Student: The target is transcription factor E from Archaea.

Target sequence: MVDLNDPVIKGYFINLVGEEGFKVVEKMPEGEVTDEKIAEVTGVLLNIVRRTLFILYENRLAVYRRVRDTDSGWLTYLWRLDLGNL

Starting minibinder sequence: SRRRRRKRVLRAFARELKEFAARGLTDVAVDYAFIQHADELEPEDYRRINKQIAKSDEPEAAIRLIERLLAQ

In silico complex, binder last:
């Protein structure tokens, strides 16, 4: 259980992903979501969302999985936070 | 021009694939590069690369495809 209001935790994330990236961590929807949905919900620019997600992934704080639409063949990437490693 | 922009995008894609894989994140390198460049790809390039990624997540396979696309 991670408290994002804790100044130490907040400082860690701001140093890692910046203030805009912290909005992603703070406002990310529950469950598995696309980067486009994250940008929509958080109000953070999509490029910043994508950079933030991969920084989090590199630090084992986010994971993703691929989903293929069998009819169209298109890949979609679904993201979720994995903050148990803090 | 559109052709110069297309080749610039494909080269950037291949470069990021190689760089990310070299950092030891080979299982994610293809996904990272594709997500970073997907909205800049010409539709035909997007289709071919998406199909390749669906078949294999190995960065070398995607790099070979991109190099073939650049040669066209």
């Amino acid at each position: 259980m991670v408290d994002l209001n804790d100044p130490v935790i907040k400082g860690y994330f701001i140093n890692l992903v910046g203030e805009e990236g912290f909005k992603v961590v703070e406002k990310m929807p529950e469950g598995e979501v696309t980067d486009e949905k994250i940008a929509e919900v958080t109000g953070v620019l999509l490029n910043i969302v994508r950079r933030t997600l991969f920084i989090l992934y590199e630090n084992r704080l986010a994971v993703y999985r691929r989903v293929r639409d069998t009819d169209s063949g298109w890949l979609t990437y679904l993201w979720r936070l994995d903050l148990g490693n803090l | 021009s559109r052709r110069r922009r297309r080749k610039r995008v494909l080269r950037a894609f291949a470069r990021e694939l190689k760089e990310f894989a070299a950092r030891g994140l080979t299982d994610v390198a293809v996904d990272y590069a594709f997500i970073q460049h997907a909205d800049e790809l010409e539709p035909e390039d997007y289709r071919r690369i998406n199909k390749q990624i669906a078949k294999s997540d190995e960065p070398e396979a995607a790099i070979r495809l991109i190099e073939r696309l650049l040669a066209q």

Tutor: All structures and binding outcomes here are computed predictions, not measurements.

Student: True or false: mutating the binder's Val28 to Ile and Asp31 to Ser would cost it some predicted binding.

Tutor: True, a great deal is lost. In the starting design, Val28 rests against target Tyr57, while Asp31 hydrogen-bonds to target Tyr64 and Tyr77 and forms a salt bridge with target Arg66. The variant has no reliable pose. Short, neutral serine cannot keep that salt bridge, a plausible cause, though these two helix 2 mutations are not separated.

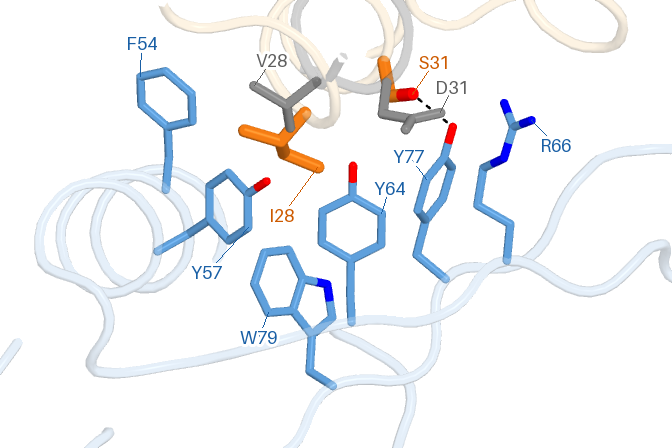
Binder Val28 to Ile and Asp31 to Ser, with old side chains gray, new ones orange, and target residues including Tyr57, Tyr64, Arg66 and Tyr77 blue. Throughout, dashed lines are the polar contacts of just the one model drawn; the discussion ignores those that don't recur across predictions.

Student: Where does a variant with Asp31 to Glu and Asp57 to Ser stand relative to the starting design?

Tutor: Far behind in predicted binding, with its placement uncertain. Binder Asp57, in a loop, only grazes target Arg66. Glutamate keeps the charge of Asp31 but is longer, so it may fit poorly among the target's Tyr64, Arg66 and Tyr77.

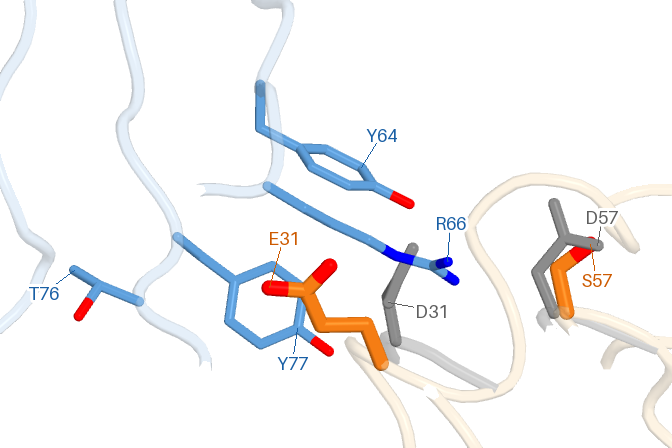
Binder Asp31 to Glu and Asp57 to Ser, laid onto the earlier pose beside target Tyr64, Arg66 and Tyr77.

Student: Which direction does predicted binding move with Arg23 to Ala and Ala54 to Val?

Tutor: Downward. Binder Arg23, in helix 1, forms a salt bridge with target Glu58, and the backbone of Ala54, in helix 3, hydrogen-bonds to target Arg68. Alanine removes the charge and valine may crowd the backbone bond, but without a dependable pose either could be responsible.

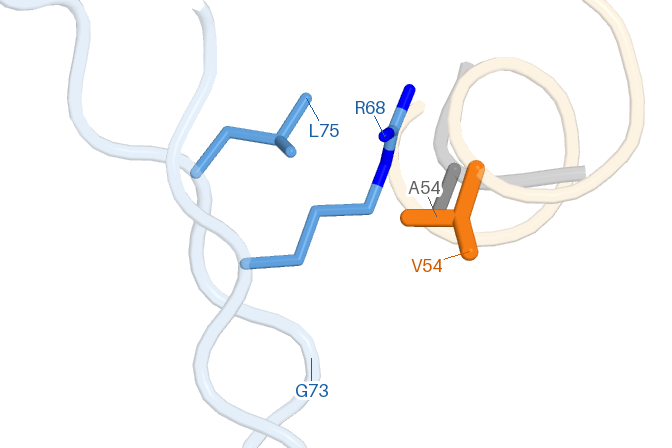
Binder Ala54 to Val, with target Arg68, Gly73 and Leu75.

Student: True or false: Gln36 to Lys with Asp57 to Ser would weaken predicted binding.

Tutor: False; it gains a great deal, and this becomes the best design so far. In helix 2, Gln36 only brushes target Arg50, whereas Lys36 lies against target Phe54, whose ring may suit lysine's long hydrocarbon stem. Ser57 makes no lasting contact.

The pose also shifts. Binder Tyr32 now meets target Tyr57 and hydrogen-bonds to target Glu58, and binder Ile35 reaches target Tyr64. Meanwhile, binder Val28 loses its packing with target Tyr57, and binder Asp31 lets go of target Tyr64. Both mutations carry forward, and neither can take the credit alone.

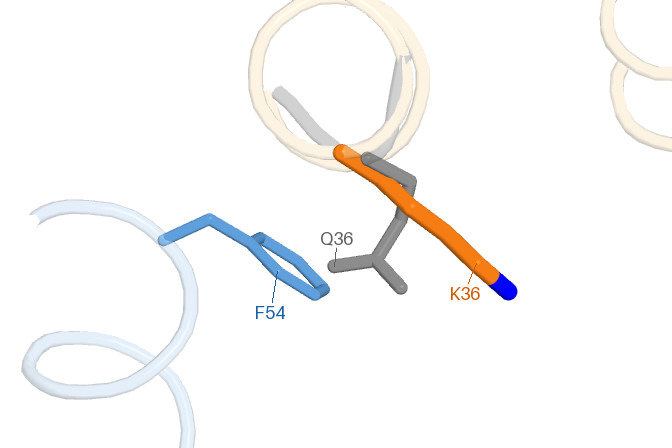
Binder Gln36 to Lys beside target Phe54, with the old binder laid onto the new pose.

Student: Where does Asp31 to Gly with Ala54 to Gln stand against this new best design?

Tutor: Far behind in modelled binding, with no settled pose. Glycine gives up Asp31's salt bridge to target Arg66 and its hydrogen bond to target Tyr77, and may loosen helix 2. Binder Ala54 nestles against target Trp74 and Leu75, where glutamine may be too large.

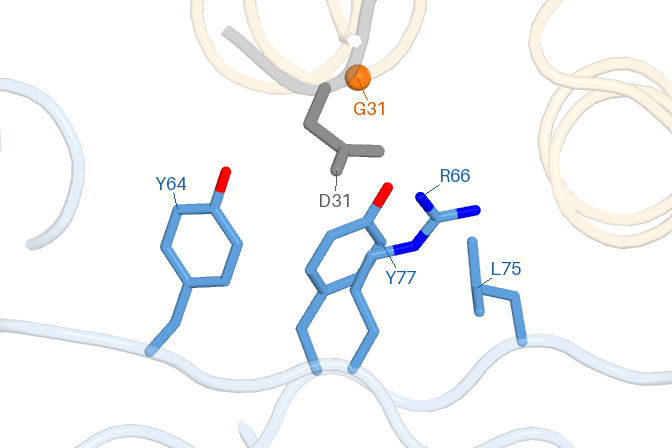
Binder Asp31 to Gly, laid onto the earlier pose near target Tyr64, Arg66 and Tyr77.

Student: Which way does binding move with Ile35 to Phe?

Tutor: Upward in the prediction, so Phe35 is kept. From helix 2, Ile35 already touches the target's Phe54, Tyr64, Tyr77 and Trp79. Phenylalanine retains these and adds target Tyr57, suggesting that a larger, flat ring fills this aromatic patch better. Binder Asp31 also regains its hydrogen bond and packing with target Tyr64. It stops packing against target Arg66 but keeps the salt bridge, and binder Tyr32 loses touch with target Tyr57.

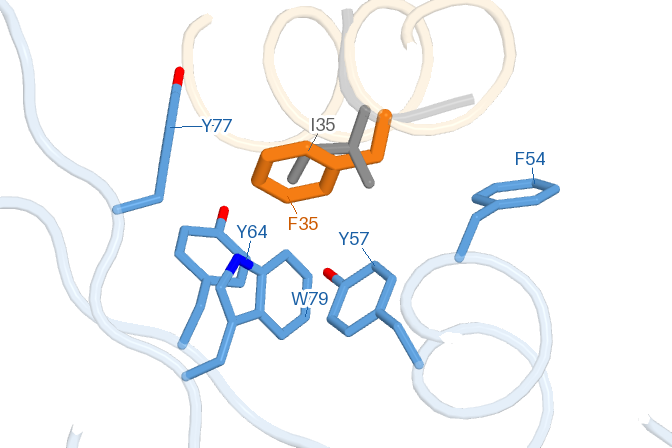
Binder Ile35 to Phe among target Phe54, Tyr57, Tyr64, Tyr77 and Trp79.

Student: True or false: Asn50 to Lys would cost the binder some binding.

Tutor: True, the predicted loss is large, and the binder can no longer be placed reliably. Asn50, in helix 3, touches target Trp74 and Leu75 and hydrogen-bonds to that leucine's backbone. A backbone partner has little freedom to adjust, so the short amide probably offers a geometry that lysine cannot match.

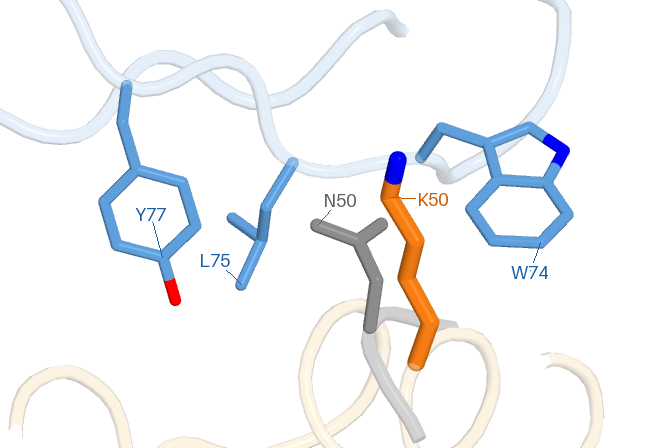
Binder Asn50 to Lys, with target Trp74, Leu75 and Tyr77.

Student: Where does the Ile53 to Asp variant stand relative to the best design so far?

Tutor: Far behind in predicted binding, and its pose is unresolved. Ile53, in helix 3, makes a hydrophobic contact with target Leu75. Aspartate likely spoils that by putting a charge, which prefers water, against a nonpolar side chain.

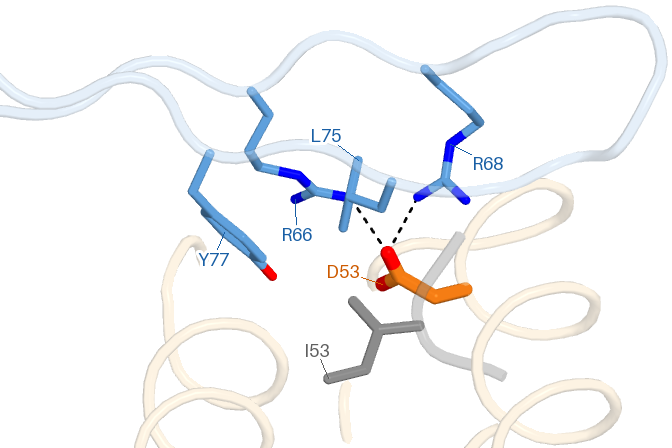
Binder Ile53 to Asp, with target Arg66, Arg68, Leu75 and Tyr77.

Student: Which direction does predicted binding take with Lys36 to Tyr and Ala54 to Met?

Tutor: Sharply downward. Tyrosine replaces the lysine lying on target Phe54, and methionine adds bulk where Ala54 sits close to target Leu75 and Arg68. Crowding at either site is possible, but there is no trustworthy pose to settle it.

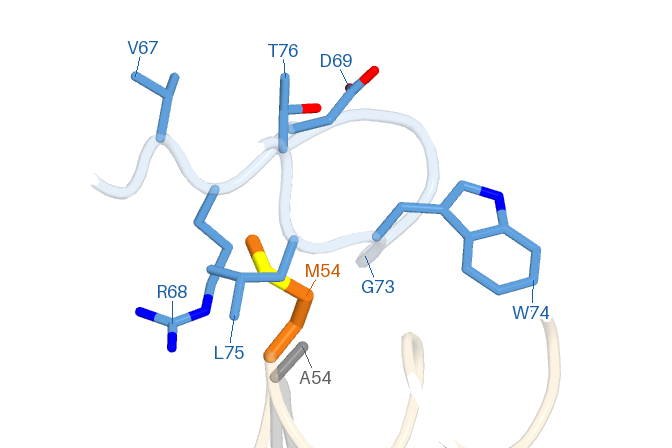
Binder Ala54 to Met, laid onto the earlier pose near target Arg68, Trp74 and Leu75.

Student: True or false: Ile53 to Pro with Ala54 to Phe would reduce modelled binding.

Tutor: True, by a wide margin, and no clear docking emerges. Both original residues touch target Leu75. Proline lacks the backbone hydrogen that a helix relies on and may distort helix 3, while phenylalanine may not fit in alanine's space.

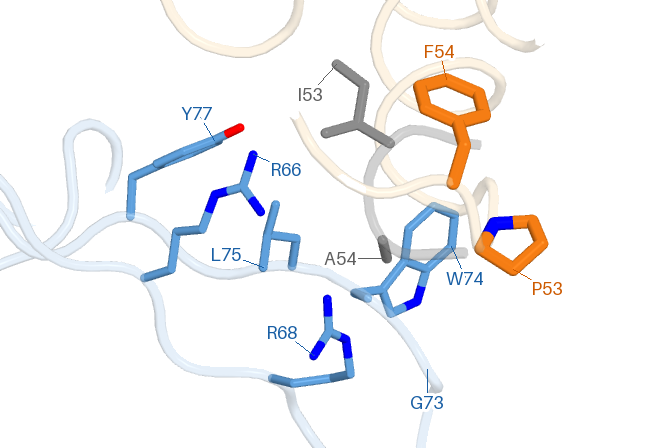
Binder Ile53 to Pro and Ala54 to Phe, laid onto the earlier pose near target Arg68, Trp74 and Leu75.

Student: How does Asp39 to Thr with Tyr46 to Asp compare with the best design so far?

Tutor: It falls far behind in predicted binding, without a convincing pose. Binder Asp39, in helix 2, touches target Asn47 and Arg51, and its backbone hydrogen-bonds to that asparagine. Binder Tyr46, in helix 3, leans on target Arg50. The variant loses a negative charge at one site and a broad ring at the other, and either could matter beside arginines.

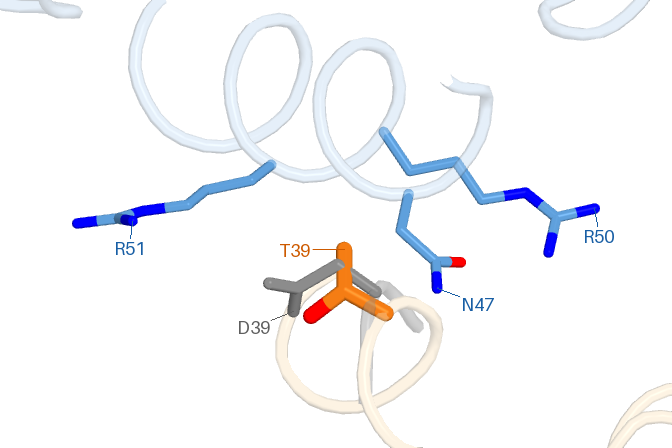
Binder Asp39 to Thr, with target Asn47, Arg50 and Arg51.

Student: Which way does computed binding go with Lys36 to Leu and Tyr46 to Trp?

Tutor: Steeply downward, leaving the pose in doubt. Leucine looks compatible with target Phe54, which Lys36 touches, and tryptophan could in principle lie on target Arg50 as Tyr46 does. The contacts don't explain this result.

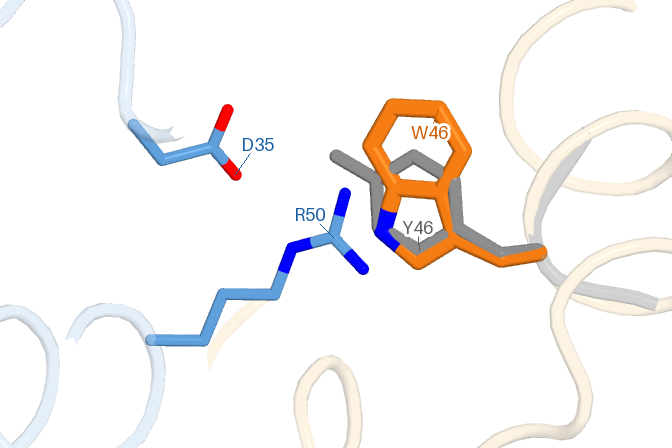
Binder Tyr46 to Trp, laid onto the earlier pose beside target Asp35 and Arg50.

Student: True or false: Asp27 to Asn with Asp31 to Tyr would cost some binding.

Tutor: True, predicted binding drops heavily, and no firm placement remains. Binder Asp27, in a loop, only skims target Arg66, while Asp31 pairs with that arginine and bonds to target Tyr64 and Tyr77. Both mutations remove negative charge near the arginine, and tyrosine may also overfill the site.

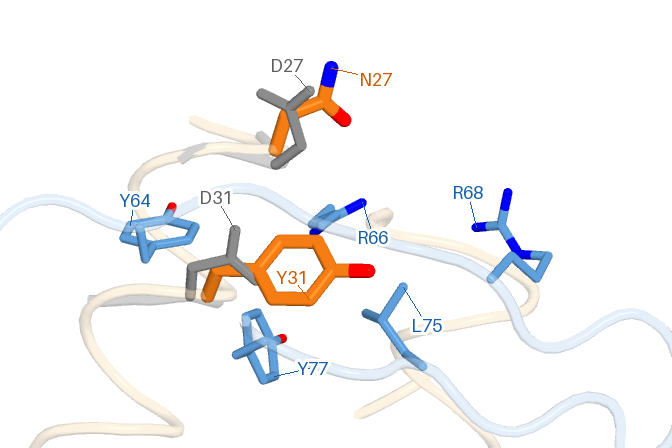
Binder Asp27 to Asn and Asp31 to Tyr, laid onto the earlier pose near target Tyr64, Arg66 and Tyr77.

Student: Where does Asp31 to Val with Ala54 to Gly stand against the best design so far?

Tutor: Far behind in expected binding, with no dependable pose. Valine cannot reproduce Asp31's polar bonds to target Tyr64, Arg66 and Tyr77. Glycine removes the methyl group that meets target Leu75 and tends to weaken helices. Either may contribute.

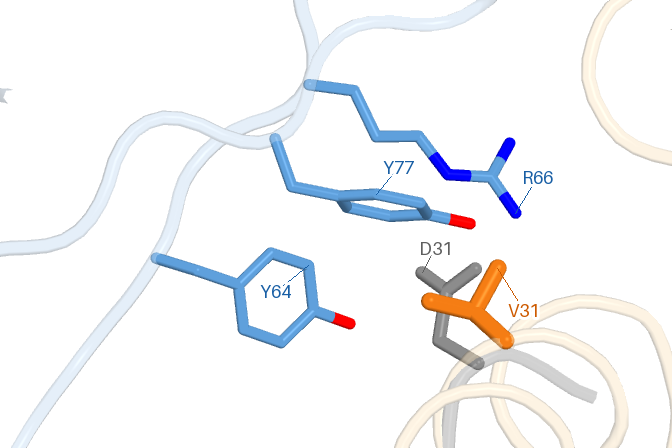
Binder Asp31 to Val, laid onto the earlier pose beside target Tyr64, Arg66 and Tyr77.

Student: Which direction does predicted binding move with Asn50 to Arg?

Tutor: A long way downward, and the binder's position becomes uncertain. As with lysine, a long, positive side chain replaces the amide bonded to the backbone of target Leu75. Arginine has plenty of hydrogen-bond donors, so the trouble is probably its reach or charge.

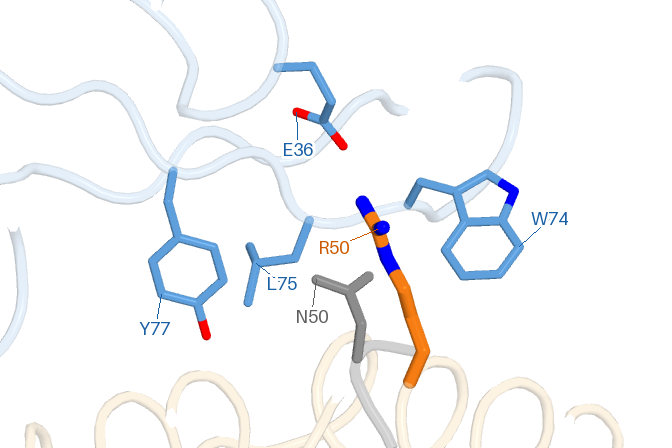
Binder Asn50 to Arg, with target Glu36, Trp74, Leu75 and Tyr77.

Student: True or false: Ala12 to Ser with Val28 to Glu would cost the binder some binding.

Tutor: False; it gains predicted binding, and both mutations carry forward. Binder position 12, in helix 1, has no persistent target contact before or after. Val28 lightly brushes target Tyr57 and Tyr64, and Glu28 brushes only the latter. Nearby, the backbone of binder Asp27 gains a hydrogen bond to target Arg66. That may help, but the mutated residues' own contacts don't explain the gain or show which is responsible.

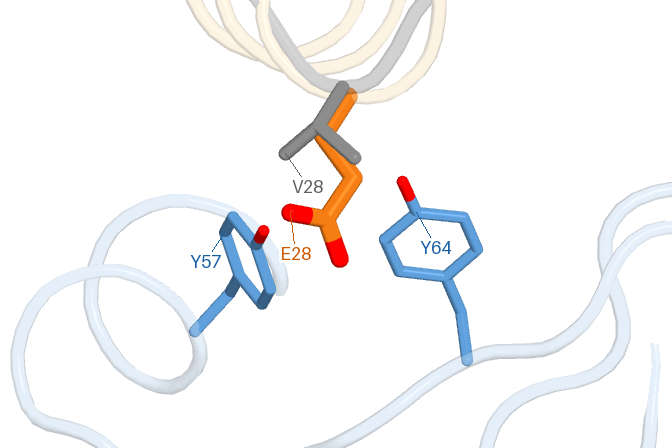
Binder Val28 to Glu, with target Tyr57 and Tyr64.

Student: Where does Glu28 to Leu with Asn50 to Val stand relative to that design?

Tutor: Far behind in predicted binding, with no well-defined pose. Glu28 has only a glancing contact with target Tyr64, whereas Asn50 bonds to the backbone of target Leu75, which valine's side chain cannot do. Losing that bond fits the other Asn50 variants, though the change at binder position 28 may contribute.

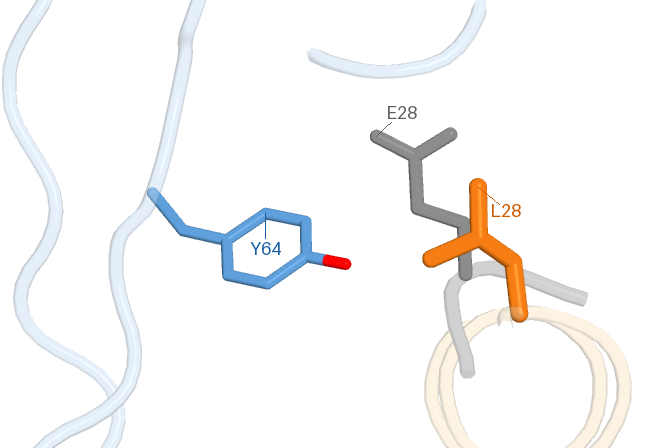
Binder Glu28 to Leu, laid onto the earlier pose beside target Tyr64.

Student: Which design is best overall?

Tutor: The one carrying Ala12 to Ser, Val28 to Glu, Ile35 to Phe, Gln36 to Lys and Asp57 to Ser. Its predicted binding is far better than the starting design's, and its interface is modelled with confidence.

Final sequence: SRRRRRKRVLRSFARELKEFAARGLTDEAVDYAFFKHADELEPEDYRRINKQIAKSSEPEAAIRLIERLLAQ

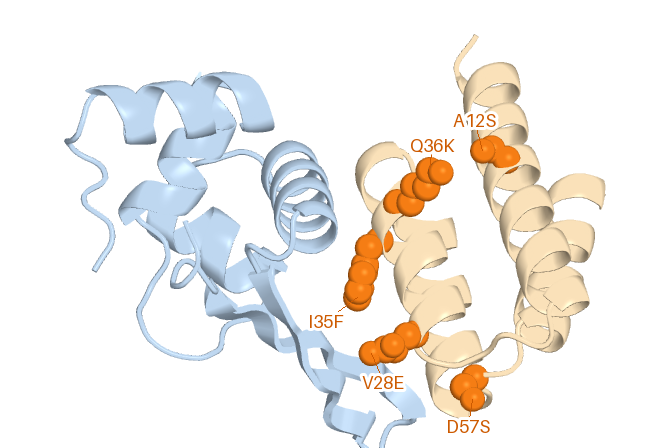
The whole final complex, with the target pale blue, the binder pale orange, and side chains that differ from the start as orange spheres.

Student: So what does this target want from a binder?

Tutor: On binder helix 2, the predictions favor an aromatic ring at position 35, set among the target's Phe54, Tyr57, Tyr64, Tyr77 and Trp79. This is the only gain traced to a single mutation. Around it, binder Tyr32 and Lys36 cover target Phe54, with the tyrosine also bonding to target Glu58, and binder Phe34 meets target Tyr77. They also favor a short acid, binder Asp31, facing target Tyr64, Arg66 and Tyr77. Every variant replacing it fares far worse, even with glutamate, though each carries a second mutation.

On helix 3, they favor the small amide of Asn50 for the backbone of target Leu75, with hydrophobic Ile53 and compact Ala54 against that same leucine. Binder Asp39 and Tyr46 supply an acid and a ring around target Arg50.

The clearest things to avoid in the binder are long, positive side chains at 50 and aspartate at 53. Replacing Ala54, Lys36, Asp39 or Tyr46 also accompanies weaker predicted binding, but that evidence comes only from paired mutations.